Target, ribosome-binding factor A from unclassified Acidobacteriota: MRARTHRVERLADLIRQELTELIEYEVKDPRVGLASVTAVDLSENLRRVRVLVRVPGDDPQRETSLVGLEAAEGFLRRELAHRLALRHTPAISFYLDQTQRDEQSEPRPQGSGGRSSGS

Starting nanobody, numbered sequentially: QVQLVETGGGLVQPGGSLKLSCAASGSSSRIFLSGWYRQAPGKQRELVATMFGSTGIISEDSVKGRFTISRDNAKNTVYLQMNSLKPEDTAVYYCNAQFEEDDKVDYWGQGTQVTVSS

The predicted pose of the binder on its target:
Amino acid sequence: MRARTHRVERLADLIRQELTELIEYEVKDPRVGLASVTAVDLSENLRRVRVLVRVPGDDPQRETSLVGLEAAEGFLRRELAHRLALRHTPAISFYLDQTQRDEQSEPRPQGSGGRSSGS
Amino acid sequence: QVQLVETGGGLVQPGGSLKLSCAASGSSSRIFLSGWYRQAPGKQRELVATMFGSTGIISEDSVKGRFTISRDNAKNTVYLQMNSLKPEDTAVYYCNAQFEEDDKVDYWGQGTQVTVSS
């Protein structure tokens, strides 16, 4: 039981490392500017990875970056599968980190959910 | 019915400590995302700390080194440990959370008052 918990944590750490590189250096969508990964959470069933990202700008700019990241999911999942030799690659959900938001905009008191994709 | 209940607020002298709890009750899955916010009189609500999965992030520079966020998955509870409290920390503290099974829905507590005064 303890070895399984450590294995999930190690996988989450590897996914975090690869997603950080991919998101910060390999995603070419112009909507995704200076994005950084601040946290990753791998679900217990290993089917979903949730990624907390910090992006610059006001709320509309940050939502645009989120759309760009969501559009890149297929690329990101393919690269994860290759780099980590995954048999089943988790779906990726993105969440905005509102820490240290652009102070020229009035802060909002909530985290964004990963519900901006519906199709 | 999912509810978040904040506890642990109160009156404390400068330099004191408080530990806030945000406990989920009802039929819910695990909290995967939670945040502590505070709102002082006459000021806008601000994000203080975030718990994302098992990662804690202190979001407000003025509380770094004094506040720590943590969780207890068995109790489905998130904590904010507040040390070296200052009068500037006086505010109503709110928690919010999203749950693993319903990660598109934000839940909010009613808030707990923290007052730091001599």

All binding effects were estimated from computed structures, and none was tested experimentally.

## Design 1

Binder Gly53 to Leu was paired with Asp103 to Asn. The glycine had grazed target Asp41, and the aspartate had hydrogen-bonded to target Tyr95. Think of the pair as neutral for predicted binding; the starting design remained the parent. In a different pose, leucine packed against target Asp41 and Arg50 while asparagine lost the hydrogen bond, so gain and loss may have cancelled.

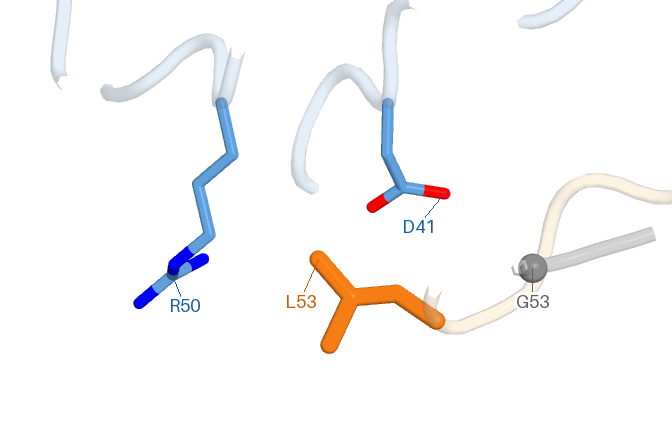
Gly53 to Leu beside target Asp41 and Arg50, with the old residue gray, the new one orange and the target's blue. In every panel, a dashed line is a polar contact in that particular model; the discussion ignores those that don't recur across predictions.

## Design 2

Binder Glu100, whose backbone hydrogen-bonded to target Arg50, became Tyr. As for this mutation, the binder ended up with better predicted binding and became the parent. Tyrosine lay against target Asp41 and Arg50 and hydrogen-bonded to Asp41. A neutral ring with a hydroxyl probably suited that charged pair better than glutamate had.

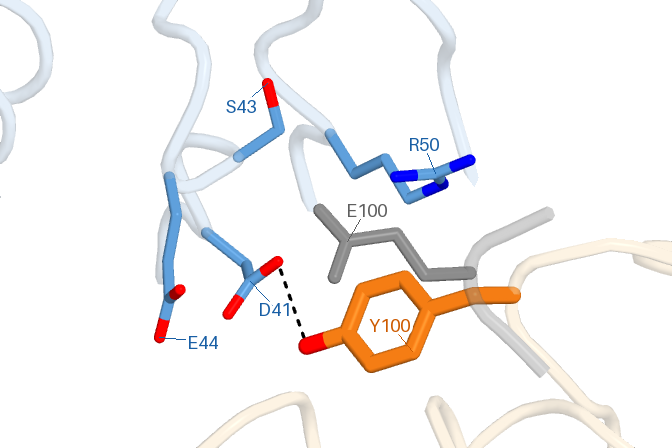
Glu100 to Tyr among target Asp41, Ser43, Glu44 and Arg50.

## Design 3

The mutations were Ser54 to Thr, Ser59 to Thr and Tyr107 to His. Only Ser59 had been firmly engaged, hydrogen-bonding to the backbone of target Thr99. The set appeared detrimental to modeled binding. Thr59 made no lasting contact, so its added methyl may have disrupted that bond, though the mutation was not isolated.

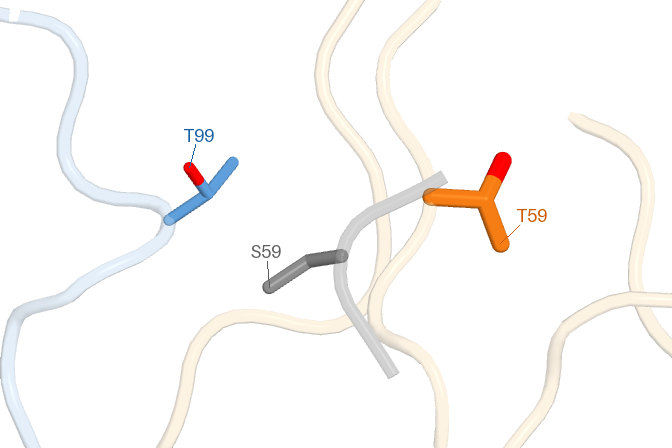
Ser59 to Thr near target Thr99.

## Design 4

Gly53 to Val and Asp106 to Thr accompanied Tyr100 to Ser, which replaced the ring lying on target Asp41 and Arg50. The model's output was impaired binding. Valine gained packing on target Asp41, but serine only brushed Arg50, making the missing ring a plausible cause.

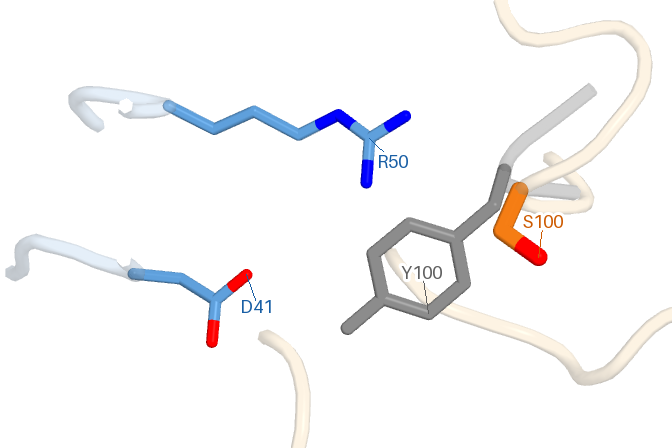
Tyr100 to Ser beside target Asp41 and Arg50.

## Design 5

Binder Gly53, in light contact with target Asp41, became Met. Swapped into the parent, it severely impaired predicted binding. No reliable pose emerged to explain why, and size alone seemed insufficient, since leucine had been tolerated in design 1's background.

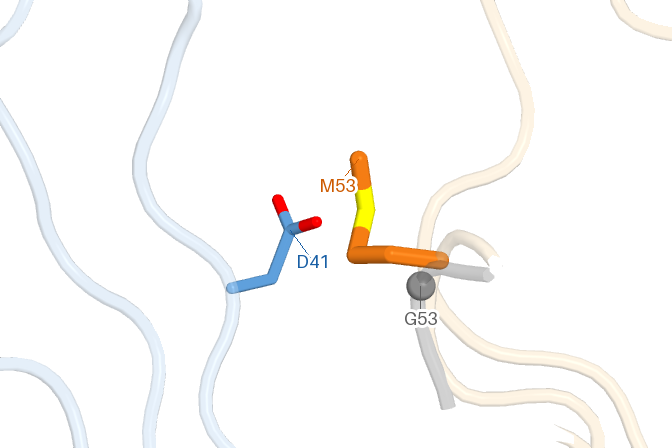
Gly53 to Met near target Asp41.

## Design 6

This design combined Phe52 to Ile, Asp103 to Leu and Tyr107 to Ala. Phe52 had covered target strand residues Ala39 to Asp41, Arg50 to Leu52, and Tyr95, while Asp103 had bonded to target Arg50 and Tyr95. Think of the trio as a major downgrade to predicted binding. The binder could not be placed confidently, perhaps because a broad ring and polar anchors went together.

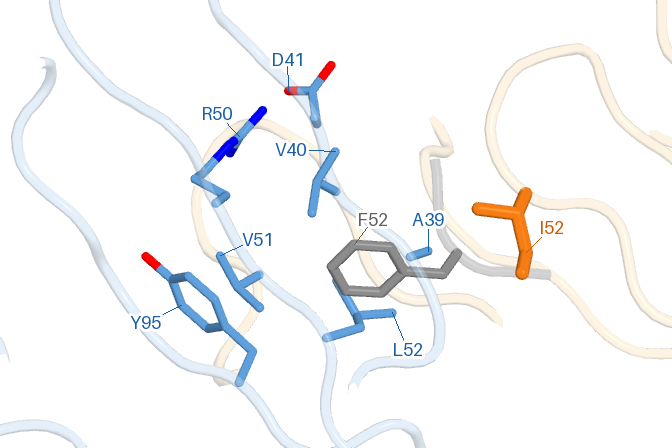
Phe52 to Ile over target Ala39, Asp41, Arg50, Leu52 and Tyr95.

## Design 7

Thr55 to Val came with Tyr100 to Asp. The threonine had rested on target Ala39, the tyrosine on target Asp41 and Arg50. As for this pair, the binder ended up binding better in the model, and both were carried forward.

Valine kept the Ala39 contact with a nonpolar side chain. Asp100 formed a salt bridge with target Arg50 and a hydrogen bond to the backbone of target Glu44, while binder Arg30 gained a salt bridge with target Asp41. These bonds may have outweighed placing an acid near Asp41 and Glu44, although neither mutation was tried alone.

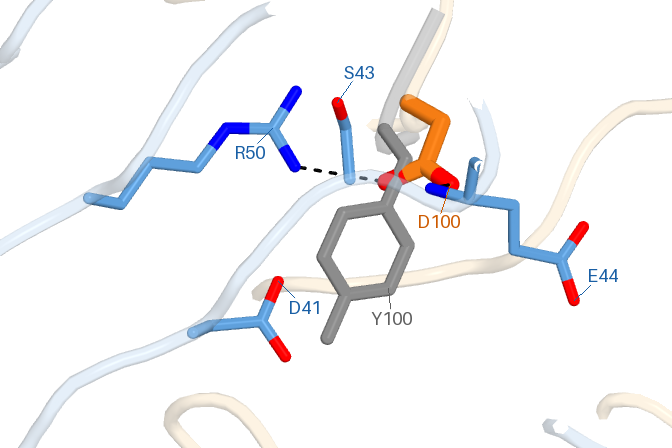
Tyr100 to Asp among target Asp41, Ser43, Glu44 and Arg50, with the old binder laid onto the new pose.

## Design 8

The mutations were Gly56 to Pro, Ile58 to Tyr and Gln98 to Asn. Gly56 had lacked a steady partner, Ile58 had grazed target Thr99, and Gln98 had hydrogen-bonded to target Tyr95. The combination appeared beneficial to predicted binding and became the parent.

Tyrosine packed against target Thr99 and Pro107, proline stayed clear of the target, and asparagine brushed target Arg108. As the pose shifted, binder Leu33 moved from target Tyr95 to Arg108 and Pro109. Wider engagement of this target loop probably helped, but no single mutation could be credited.

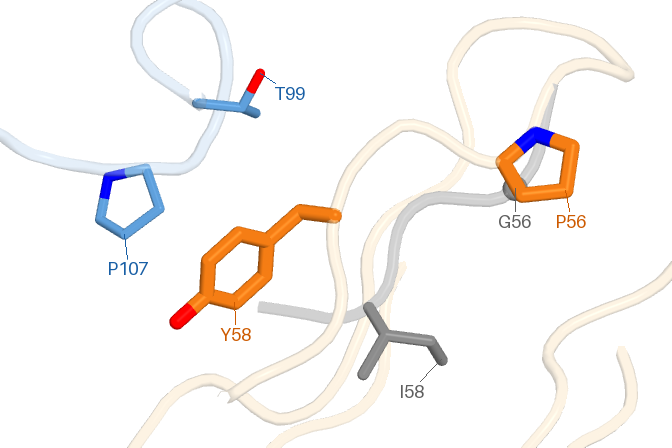
Ile58 to Tyr and Gly56 to Pro with target Thr99 and Pro107, the old binder laid onto the new pose.

## Design 9

Leu33 to Thr, Phe52 to Leu and Asp106 to Asn were made together. Leu33 had contacted target Arg108 and Pro109, Phe52 had covered the strands, and Asp106 had salt-bridged to Arg108. The model's output was greatly impaired binding. It gave no dependable pose; losing the nonpolar contact, ring or charge could each have contributed.

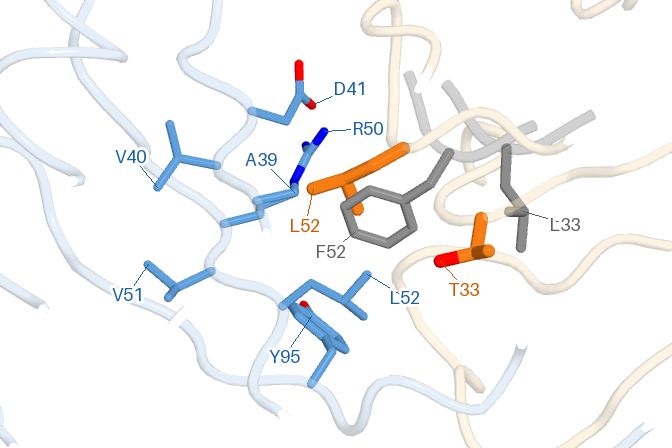
Phe52 to Leu and Leu33 to Thr with target Ala39, Asp41, Arg50 and Tyr95.

## Design 10

Binder Phe52, seated on target Ala39, Asp41, Arg50, Leu52 and Tyr95, became Arg. Introduced into the parent, it sharply weakened predicted binding. The pose was uncertain, but a flexible cation likely suited neither the nonpolar patch nor neighboring target Arg50.

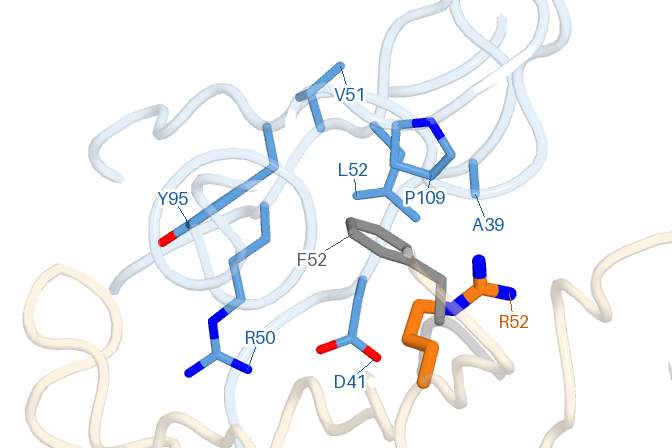
Phe52 to Arg over target Ala39, Asp41, Arg50, Leu52 and Tyr95.

## Design 11

Binder Phe32, which lay against target Asp41, Arg50 and Tyr95, became Leu. Think of this as a large downgrade to expected binding. Leucine retained only Tyr95, and the shifted binder lost Leu33's packing on target Arg108 and Pro109. The ring seemed to support the wider pose as well as its own contacts.

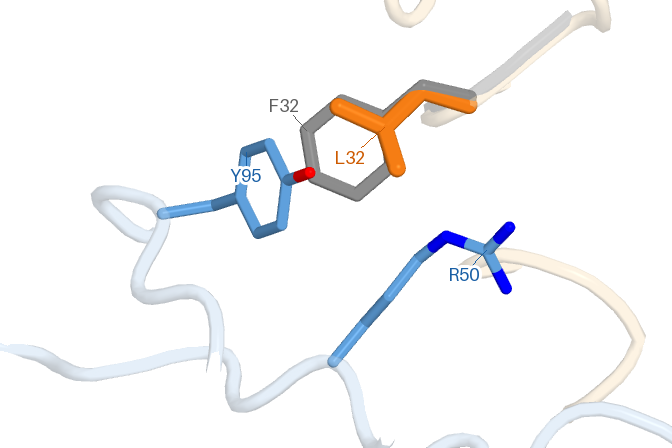
Phe32 to Leu near target Arg50 and Tyr95, with the old binder laid onto the new pose.

## Design 12

Phe52 to Arg was paired with Val55 to Tyr; both old residues had touched target Ala39. As for these mutations, predicted binding ended up far worse. No trustworthy pose resulted. Arginine alone had already been very costly, and tyrosine evidently did not rescue it.

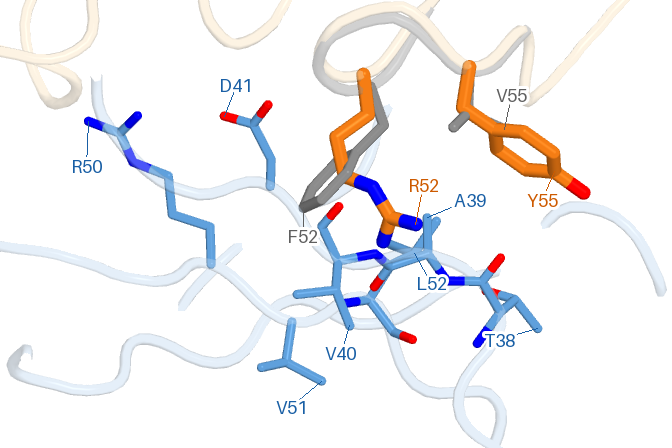
Phe52 to Arg and Val55 to Tyr, laid onto the parent's pose near target Thr38, Ala39, Asp41 and Arg50.

## Design 13

Binder Thr50, which only skimmed target Pro109, became Gly. The mutation appeared detrimental to computed binding. Binder Leu33, Tyr58 and Asp103 each lost some packing, suggesting that threonine had helped position other interface residues.

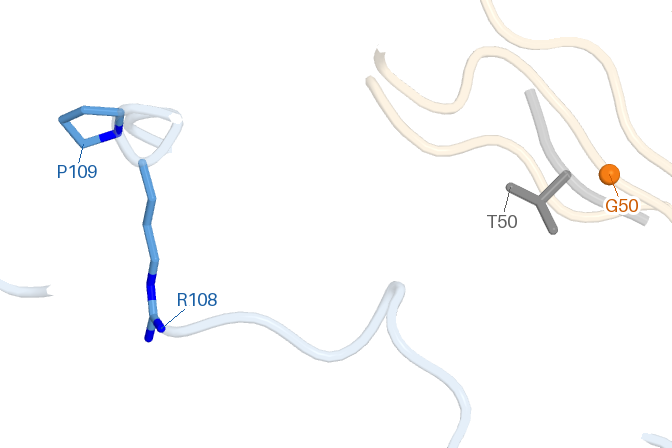
Thr50 to Gly near target Arg108 and Pro109.

## Design 14

Phe32 to Glu replaced the binder ring spanning target Asp41, Arg50 and Tyr95. The model's output was much weaker binding, with no reliable placement. Lost aromatic packing and repulsion from Asp41 probably outweighed any attraction to Arg50.

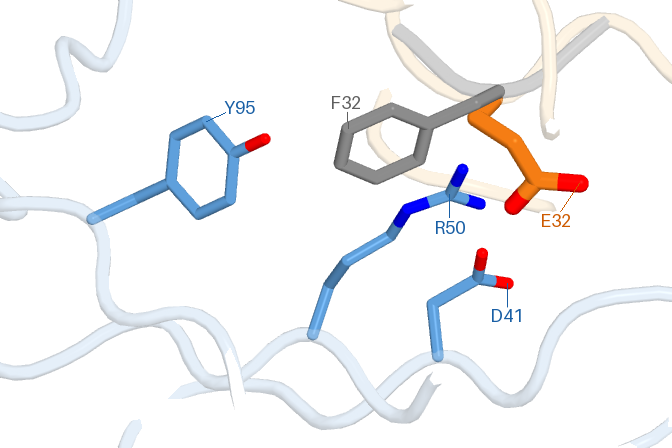
Phe32 to Glu, laid onto the parent's pose beside target Asp41, Arg50 and Tyr95.

## Design 15

Ile57 to Thr came with Tyr58 to Pro. The isoleucine had bridged target Leu52 and Pro109, the tyrosine target Thr99 and Pro107. Swapped into the parent, the pair impaired predicted binding. Threonine disengaged and proline kept only Thr99, so reduced nonpolar coverage was the likely cost.

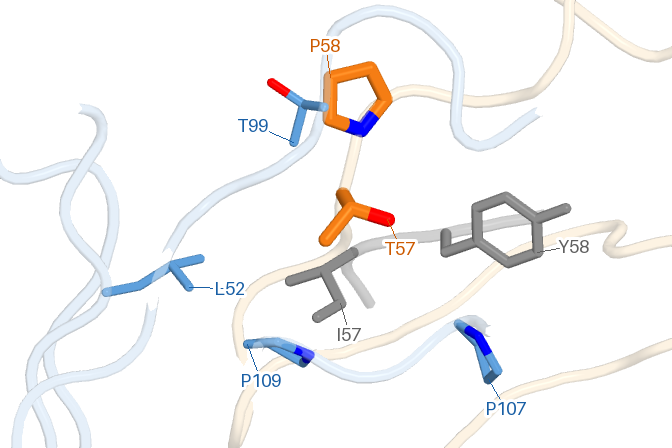
Ile57 to Thr and Tyr58 to Pro with target Leu52, Thr99, Pro107 and Pro109.

## Design 16

Arg30 to Pro and Asp103 to Ala replaced the salt-bridge partners of target Asp41 and Arg50, respectively. Think of the pair as a downgrade to modeled binding. Neither new residue held a contact, consistent with the charges having helped, though their shares could not be separated.

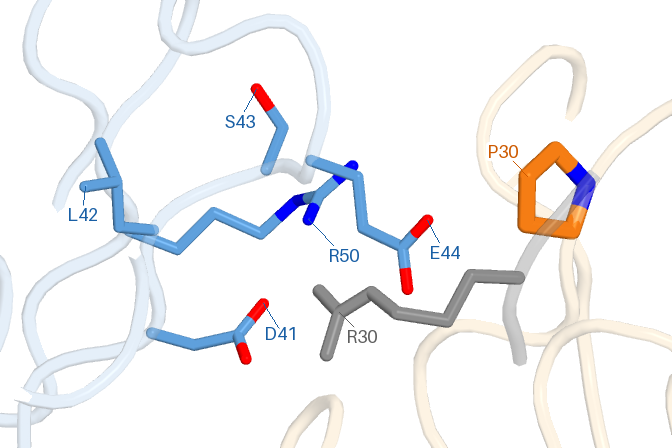
Arg30 to Pro near target Asp41, Glu44 and Arg50.

## Design 17

Phe52 to Val was combined with Ala97 to Arg. The ring had covered the target's strands, and the alanine had grazed target Arg108. As for this combination, predicted binding ended up far weaker, and the pose was unresolved. Valine may have been too small, and the new arginine may have repelled Arg108.

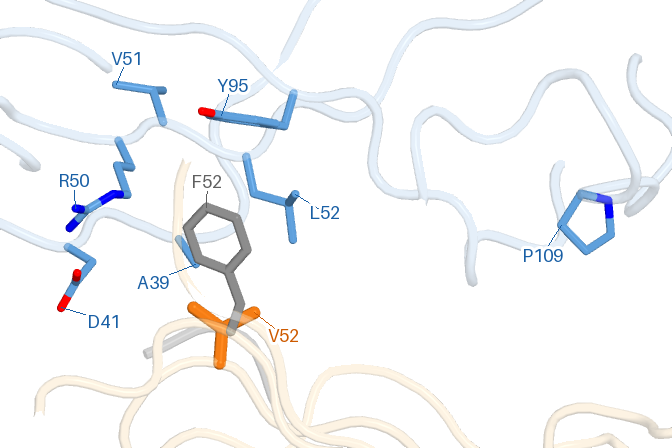
Phe52 to Val over target Ala39, Asp41, Arg50, Leu52 and Tyr95.

## Design 18

Tyr58 to Thr accompanied Asp106 to Gln. The tyrosine had rested on target Thr99 and Pro107, and the aspartate had paired with target Arg108. Together the mutations appeared detrimental to predicted binding. Both positions disengaged, and binder Leu33 and Leu47 also lost packing on that loop, suggesting that its contacts depended on one another.

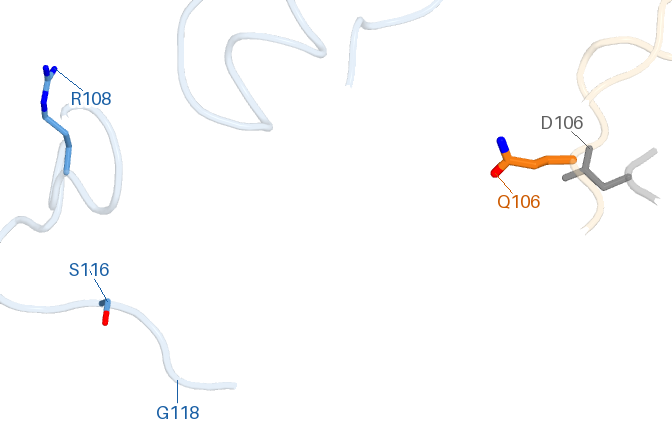
Asp106 to Gln near target Arg108, Ser116 and Gly118.

## Design 19

Binder Ile57, lying against target Leu52 and Pro109, became Phe. The model's output was impaired binding. Phenylalanine kept only Leu52, and binder Leu33 also lost Pro109. The branched shape of isoleucine apparently mattered more than added hydrophobic bulk.

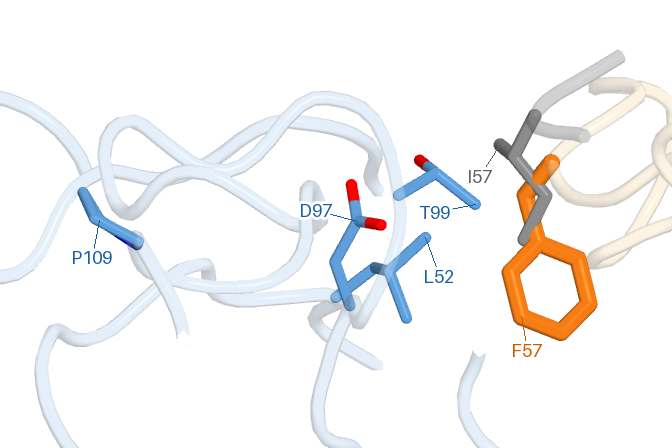
Ile57 to Phe among target Leu52, Asp97, Thr99 and Pro109.

## What the predictions favored

Design 8 was best overall, with a confidently modeled interface and far better predicted binding than the start. It carried Thr55 to Val, Gly56 to Pro, Ile58 to Tyr, Gln98 to Asn and Glu100 to Asp.

Final sequence: QVQLVETGGGLVQPGGSLKLSCAASGSSSRIFLSGWYRQAPGKQRELVATMFGSVPIYSEDSVKGRFTISRDNAKNTVYLQMNSLKPEDTAVYYCNANFDEDDKVDYWGQGTQVTVSS

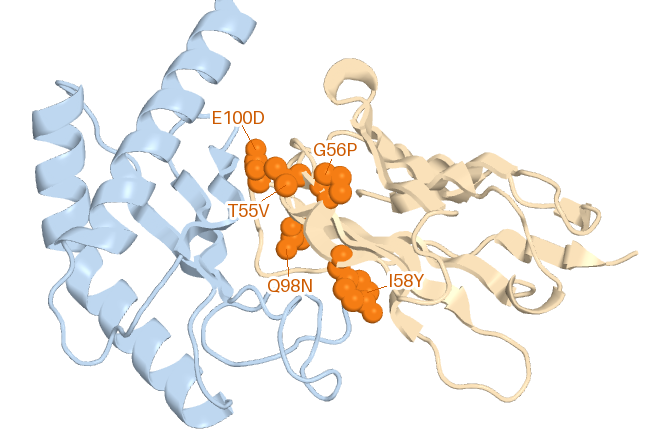
The final complex, with the target pale blue, the binder pale orange and side chains that differ from the start as orange spheres.

The predictions favored phenylalanines at binder positions 32 and 52, covering the target's strands around Asp41, Arg50 and Tyr95. Every design with an aliphatic or charged replacement at either fared far worse, although only arginine was tried alone at 52. Around these rings they favored complementary charges: binder Arg30 facing target Asp41, and binder Asp100 and Asp103 facing target Arg50.

On the target loop from Thr99 to Pro109, the favored binder offered aliphatic Leu33 and Ile57, aromatic Tyr58, and acidic Asp106 opposite target Arg108, though much of that evidence came from combined mutations. Single mutations also argued against methionine at binder position 53, glycine at 50 and phenylalanine at 57.